The starting design is a 93-residue helical minibinder for a gamma-glutamylcyclotransferase from Flavobacteriaceae.

Target sequence: MQYLFTYGTLQNHEIQNHVFGRRLHGSRDILEAFRFSSEKIMGRYLVVEETKNTSDQIEGVVYELQQNELAMADQYEGEAYKKIEVSLKSGKIAWVYTKA

Starting binder: NPLAARVEGLSREELLDEADRIQRLYRRPFMEAYKRYERRLREARERRGGGADPAEEAAIAREAEREVRARLAELGYLDEPFASAMISLVKGE

A model of the two together, with the target as the first chain:
Amino acid sequence: MQYLFTYGTLQNHEIQNHVFGRRLHGSRDILEAFRFSSEKIMGRYLVVEETKNTSDQIEGVVYELQQNELAMADQYEGEAYKKIEVSLKSGKIAWVYTKA
Amino acid sequence: NPLAARVEGLSREELLDEADRIQRLYRRPFMEAYKRYERRLREARERRGGGADPAEEAAIAREAEREVRARLAELGYLDEPFASAMISLVKGE
């Protein structure tokens, strides 16, 4: 089981059903030392970047995923994003998609 | 086809909204089409020092349009007004 922190389209239940075959249950959490980039992917999709300043915070939802579901998320997000592991404000260790 | 029925009779604004939803659901193929289109346009303009050759840019656009139509056909979307809306979104219009 792994955690995925989301701040974009993967929070949408229709997209969750499409990508994972189920709706996900998650909890609100905060990603510290990140901000939304001024440049969106394709001019449309939010992306975050690291700032090293803990006062920069992204509010989002963390989901518990199976290993195969993390691979499905990778396929959905595509090569414009990369995945890194972070410690959330709650103390959970989670994956997050950032600018590749 | 349930997907095709969602676009029948829609206005242009409604078609753009539905195209946005479908692009978010099937993100990867449309993102790849956008990236190829933007890269080819950028490269063509750079070769000309910023000037554009209308014929070359039209050919690049036609290839992107062909790719988008192929992806839509795989999903069962054959409606021309919907394809036009999706092409507009992929090209950043």
């Amino acid at each position: 089981m792994q955690y995925l922190f989301t701040y974009g389209t993967l929070q949408n239940h229709e997209i969750q059903n499409h990508v994972f075959g189920r709706r996900l249950h998650g909890s609100r959490d905060i990603l510290e030392a990140f901000r939304f980039s001024s440049e969106k992917i394709m001019g449309r999709y939010l992306v975050v970047e690291e700032t090293k300043n803990t006062s920069d915070q992204i509010e989002g939802v963390v989901y518990e995923l199976q290993q195969n579901e993390l691979a499905m998320a990778d396929q959905y997000e595509g090569e414009a994003y990369k995945k890194i592991e972070v410690s959330l404000k709650s103390g959970k260790i989670a994956w997050v998609y950032t600018k590749a | 086809n349930p997907l095709a029925a969602r676009v029948e009779g829609l206005s242009r604004e409604e078609l753009l909204d539905e195209a946005d939803r479908i692009q978010r659901l099937y993100r990867r193929p449309f993102m790849e089409a956008y990236k190829r289109y933007e890269r080819r346009l950028r490269e063509a303009r750079e070769r000309r020092g910023g000037g554009a050759d209308p014929a070359e840019e039209a050919a690049i656009a036609r290839e992107a349009e062909r790719e988008v139509r192929a992806r839509l056909a795989e999903l069962g979307y054959l409606d021309e007004p919907f394809a036009s809306a999706m092409i507009s979104l992929v090209k950043g219009e």

The binder meets the target with its second and third helices and the loop between them. On helix 2, D20 and R21 form salt bridges with the target's R44 and E14, while L25 and Y26 rest against the target's H18. From the loop, R27 reaches in among the target's Y45, Y76 and Y81, and on helix 3, M31 and Y34 cover the target's M42.

All structures and binding changes here are computed, and none has been checked by measurement. Each variant is built from, and compared with, the best design so far, called the reference.

## Variant 1: D20W, Q23Y, L25E and L89Q

The predicted grip of this variant on the target loosens, and no reliable pose emerges. D20W removes the salt bridge to the target's R44, Q23Y replaces a side chain hydrogen-bonded to R44 and Y45, and L25E puts a negative charge beside the target's E14. L89 only grazes the target. Several of these mutations could hurt, and none can be singled out.

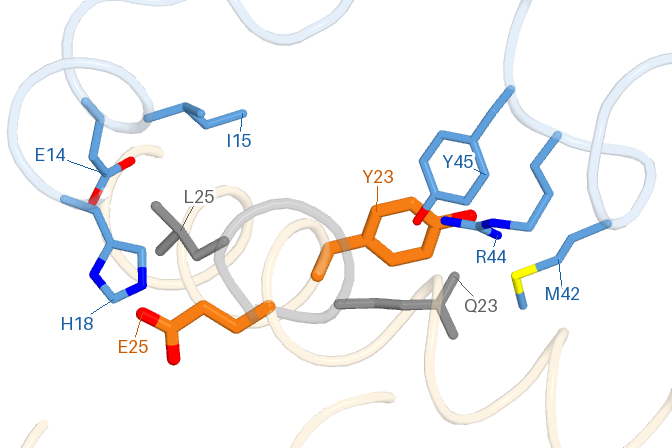
Q23Y and L25E laid onto the reference pose near the target's E14, H18, R44 and Y45, with old side chains gray, new ones orange and target residues blue. Here and below, any dashes link polar atoms that lie close in one sampled model; the discussion ignores those that don't recur across predictions.

## Variant 2: L25A

With L25A, the modelled association with the target seems to deteriorate. Leucine lies against the target's E14, I15 and H18, whereas the alanine variant has no dependable placement. A methyl group probably cannot cover that patch.

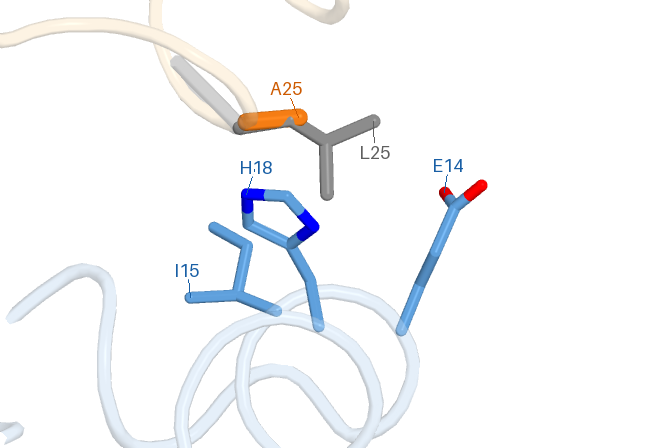
L25A laid onto the reference pose beside the target's E14, I15 and H18.

## Variant 3: R27F

On this prediction, R27F would make binding weaker, leaving the pose uncertain. Arginine packs among the target's Y45, Y76 and Y81, hydrogen-bonds to Y81 and forms a salt bridge with E77. Phenylalanine might look at home among tyrosines, but it offers neither a charge nor a hydrogen-bond donor, which likely matters here.

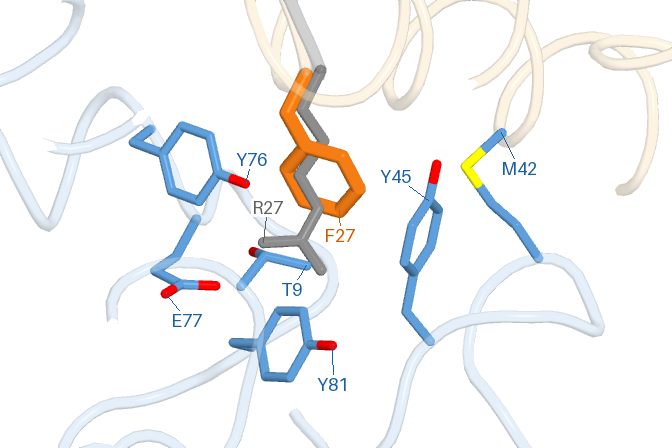
R27F among the target's Y45, Y76, E77 and Y81.

## Variant 4: R27K

R27K renders the binder more potent at binding the target in the model. Lysine keeps the tyrosine packing and the salt bridge to the target's E77, and hydrogen-bonds to T9 rather than Y81. The binder's M31 also gains contact with Y81. A slimmer positive side chain may simply fit this pocket better. This variant becomes the reference.

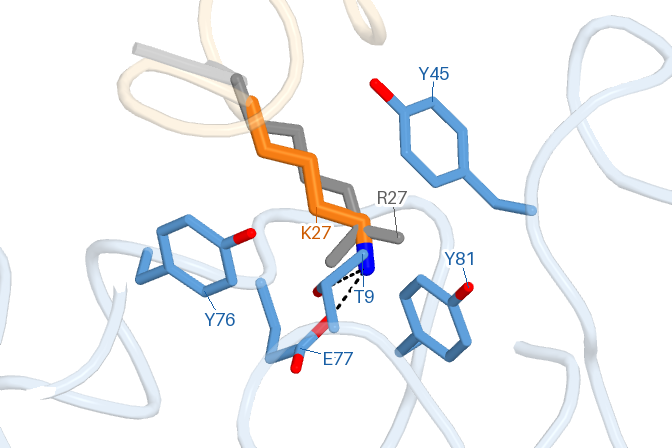
R27K with the target's T9, Y45, Y76, E77 and Y81.

## Variant 5: Y26N and K27L

The computed grip of this variant loosens sharply, and its position on the target is unresolved. Y26N takes away the ring resting on the target's H18, and K27L removes the amine that serves T9 and E77. Losing that charge echoes R27F, though either mutation could be responsible.

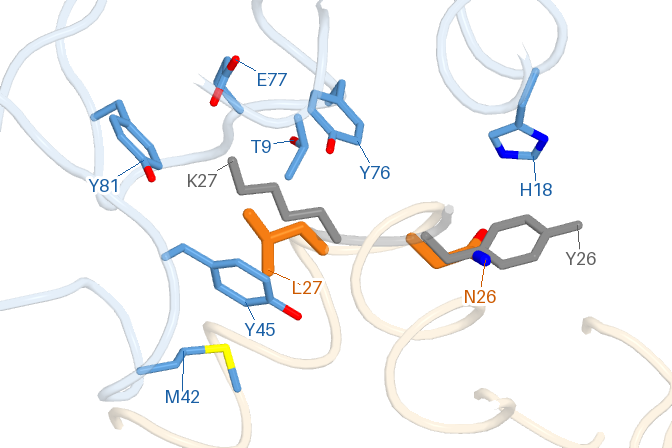
K27L and Y26N near the target's T9, H18, Y76 and E77.

## Variant 6: F30V, E32I, K35M and L89R

With these mutations, the predicted association seems to deteriorate badly, and no convincing complex forms. In the reference, K35 lies against the target's A80, E32 sits near the like-charged E79, and F30 and L89 only brush the target. Such modest contacts do not explain the drop. The binder's own packing may be disturbed.

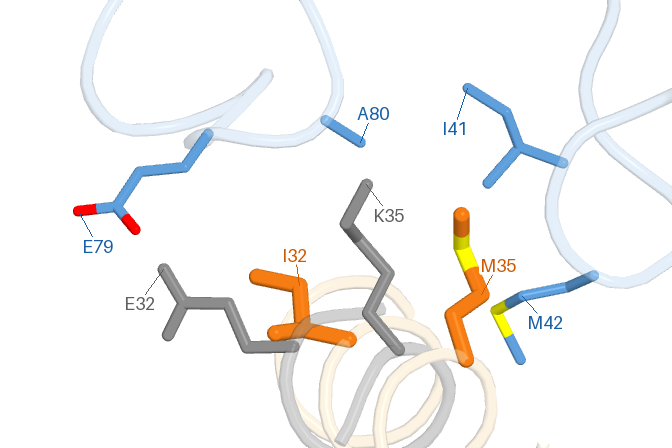
K35M and E32I laid onto the reference pose near the target's M42, E79 and A80.

## Variant 7: Y26A, K27R, L89E and V90Q

On this prediction, the combination would make binding much weaker, with no trustworthy pose. K27R restores the starting arginine, giving up the earlier gain. Y26A strips away the ring that meets the target's H18, while L89E and V90Q turn lightly contacting helix 5 residues polar. Since arginine supported a pose in the starting design, the other mutations probably contribute.

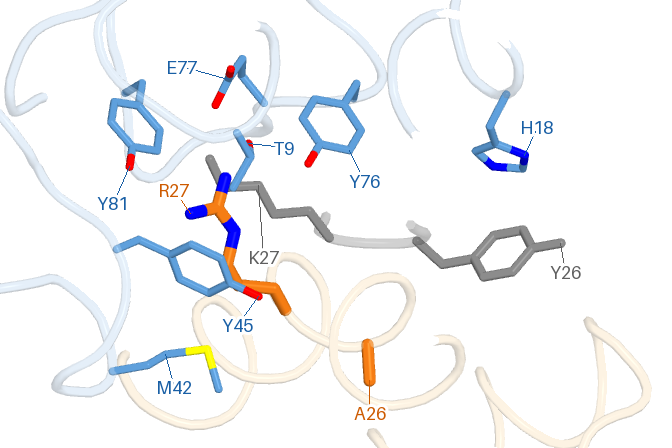
K27R and Y26A laid onto the reference pose near the target's H18, Y45, Y76 and E77.

## Variant 8: D20Y and R21Y

D20Y and R21Y render the binder far less potent in the calculation, which cannot place it with confidence. The original residues pair with opposite charges on the target, D20 with R44 and R21 with E14. Neutral tyrosines cannot form those salt bridges, which may help hold helix 2 in register.

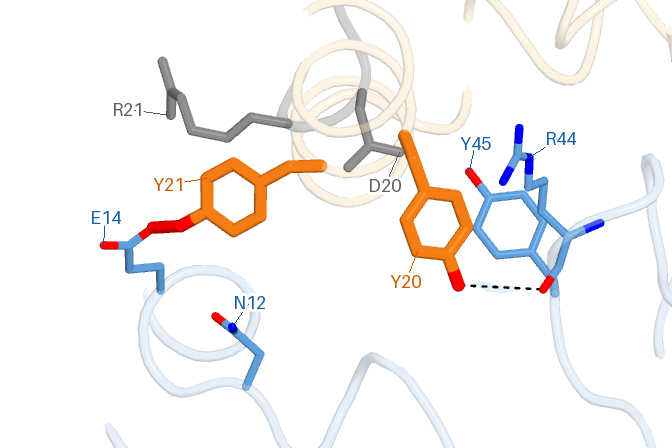
D20Y and R21Y beside the target's E14 and R44.

## Variant 9: L25R

The modelled grip of the L25R variant on the target loosens greatly, and the pose becomes unreliable. Arginine could in principle pair with the target's E14, but it replaces the compact nonpolar group lying against I15 and H18. Taken with L25A, this suggests the patch needs both leucine's bulk and its hydrophobicity.

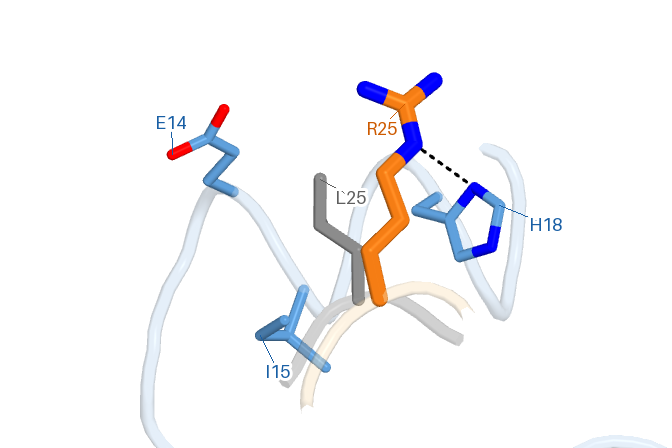
L25R facing the target's E14, I15 and H18.

## Variant 10: R28Y, F30W, M31L and Y34L

With this set, the computed association seems to deteriorate severely, and no clear binding mode remains. R28Y removes a salt bridge to the target's E79, and F30W enlarges a residue at the fringe of the interface. M31L and Y34L reshape the side chains covering the target's M42. With so much of helix 3 changed, the cause stays open.

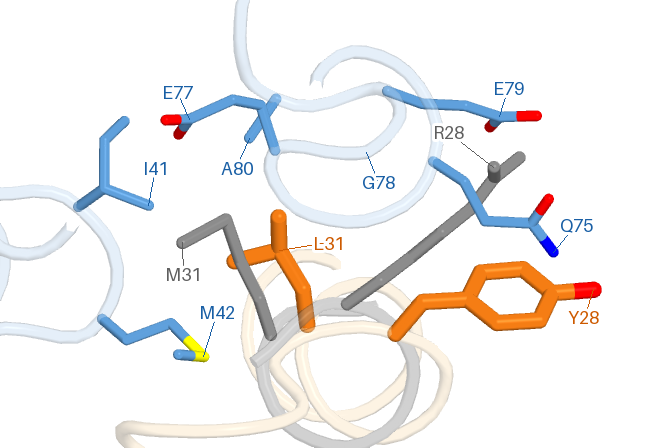
M31L and R28Y near the target's I41, M42, G78 and E79.

## Variant 11: Y34W

On this prediction, Y34W would make binding stronger. Tyrosine touches only the target's M42, whereas tryptophan spans I41 as well, so the larger ring probably buries more nonpolar surface. The binder's R28 also gains a hydrogen bond to the target's D74 backbone, and M31 now meets G78. Y34W joins R27K in the reference.

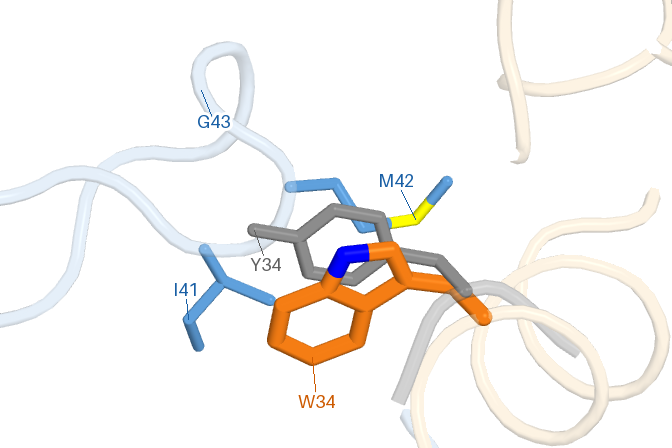
Y34W against the target's I41, M42 and G43.

## Variant 12: L25Y and K27H

This pair renders the binder much less potent in the model, without a credible pose. L25Y puts a large ring where leucine fits against the target's I15 and H18. K27H offers the target's E77 a shorter, mostly neutral partner. Both positions have already proved sensitive, so either change could account for the loss.

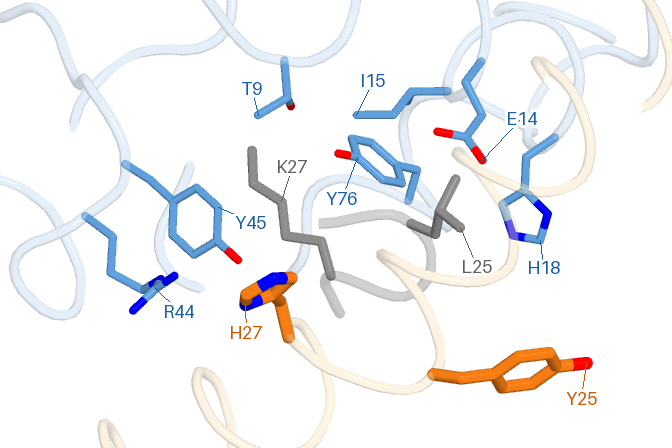
K27H and L25Y laid onto the reference pose near the target's T9, I15, H18 and Y76.

## Variant 13: W34I

The predicted grip of the W34I variant loosens drastically. Isoleucine keeps contact with the target's M42 but trades I41 for R44. Elsewhere, the binder's D20 loses its salt bridge to R44 and R24 leaves the target's Y45, while K35 and L89 pick up new contacts. The binder appears to shift, suggesting that a broad ring at position 34 helps seat it.

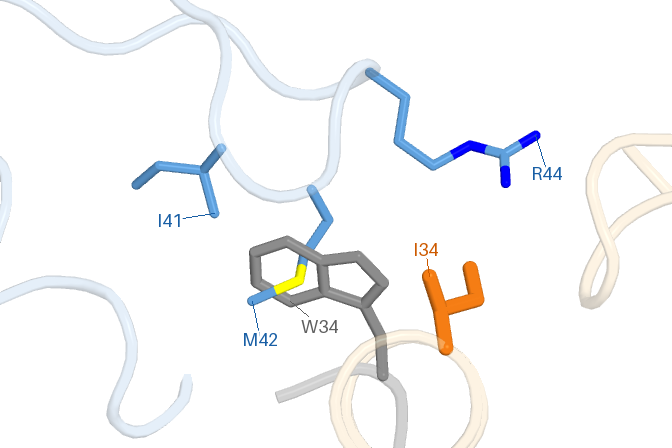
W34I near the target's I41, M42 and R44.

## Variant 14: R24A and R28I

With R24A and R28I, the modelled association seems to deteriorate steeply. A24 keeps its backbone hydrogen bond to the target's Y76, shedding both the packing on Y45 and a close approach to the like-charged R44. I28 rests against the target's Q75 and Y76 but lacks R28's hydrogen bonds to the backbone of D74, Q75 and Y76. The binder's W34 also slips off the target's I41, and M31 off Y81. A branched side chain at 28 may crowd this close approach, though the pair leaves that unproven.

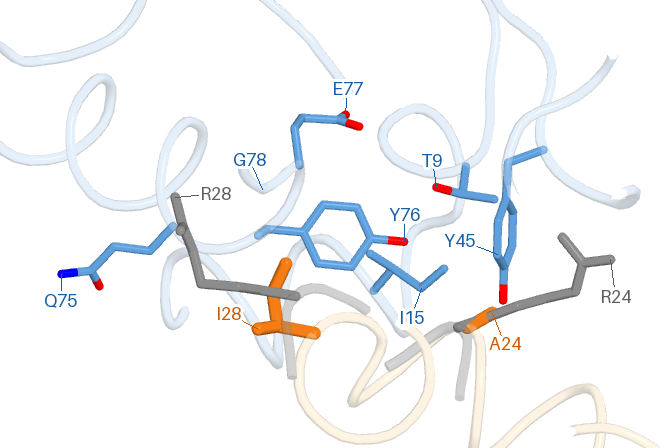
R28I and R24A near the target's Y45, Q75, Y76 and G78.

## Variant 15: R28A and K35R

On this prediction, R28A with K35R would make binding stronger. Alanine gives up arginine's contacts with the target's D74, Q75 and G78 but keeps the backbone-to-backbone hydrogen bond with Y76, which I28 lacked. R35 lies along the target's E79 and A80, where lysine hydrogen-bonded to the E79 backbone. Arginine is evidently dispensable at 28, although the gain cannot be assigned to either mutation. Both enter the reference.

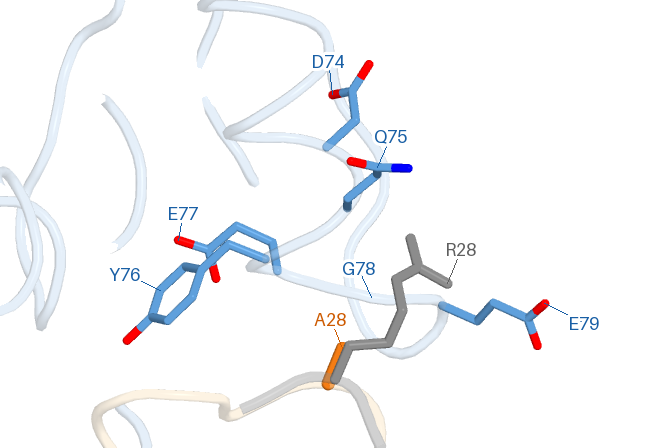
R28A beside the target's Q75, Y76, E77 and G78.

## Variant 16: R24A, M31V, E67Q and L89V

These mutations render the binder more potent, by prediction. A24 again holds its backbone bond to the target's Y76 and drops a positive charge near R44, which may ease repulsion. V31 keeps the target's I41 and Y45 but no longer reaches M42, A80 or Y81, while the binder's K27 gains a hydrogen bond to Y81. Position 67 makes no lasting contact, and 89 stays marginal.

No single mutation can take the credit, but R24A is tolerated in this setting, which points to R28I as the likelier problem in variant 14. The whole set is kept.

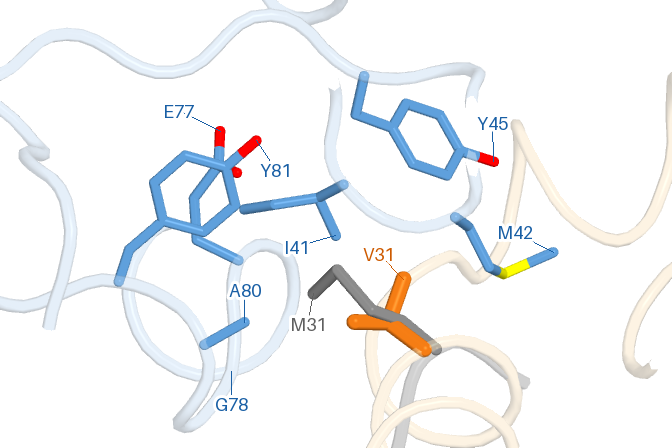
M31V near the target's I41, M42, Y45 and Y81.

## What this target wants

Variant 16 is the best design overall, predicted to bind far better than the start and with a confidently modelled interface. It carries R24A, R27K, R28A, M31V, Y34W, K35R, E67Q and L89V.

Final binder: NPLAARVEGLSREELLDEADRIQALYKAPFVEAWRRYERRLREARERRGGGADPAEEAAIAREAERQVRARLAELGYLDEPFASAMISVVKGE

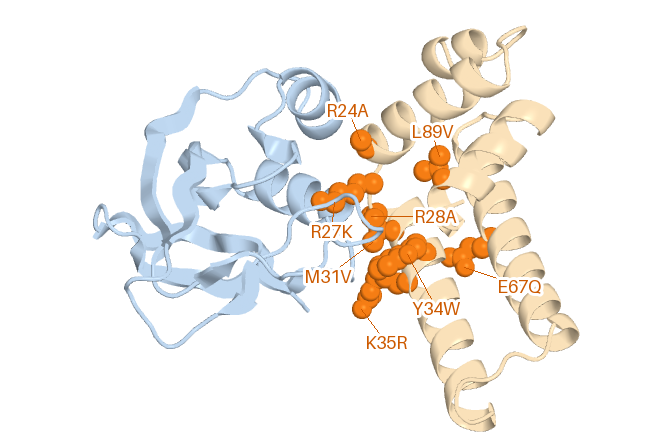
The final complex, with the target pale blue, the binder pale orange and side chains that differ from the start as orange spheres.

The predictions favor a positive side chain at binder position 27, lysine over arginine, reaching between the target's tyrosines to E77. They favor leucine at 25 against the target's I15 and H18, and a broad aromatic at 34, with tryptophan across I41 and M42 doing best. Single mutations support each of these preferences.

Combined mutations give less certain guidance. They favor keeping D20 and R21 opposite the target's R44 and E14, Q23 hydrogen-bonded to Y45, and Y26 on H18. Alanine suffices at 24 and 28, where the binder's backbone bonds to the target's Y76. Valine fits at 31, and arginine at 35 beside the target's E79 and A80.

The predictions argue against an uncharged residue at 27, a tiny or charged one at 25, and isoleucine in place of the ring at 34. More tentatively, they discourage a branched side chain at 28 and trading the salt bridges of helix 2 for aromatic bulk.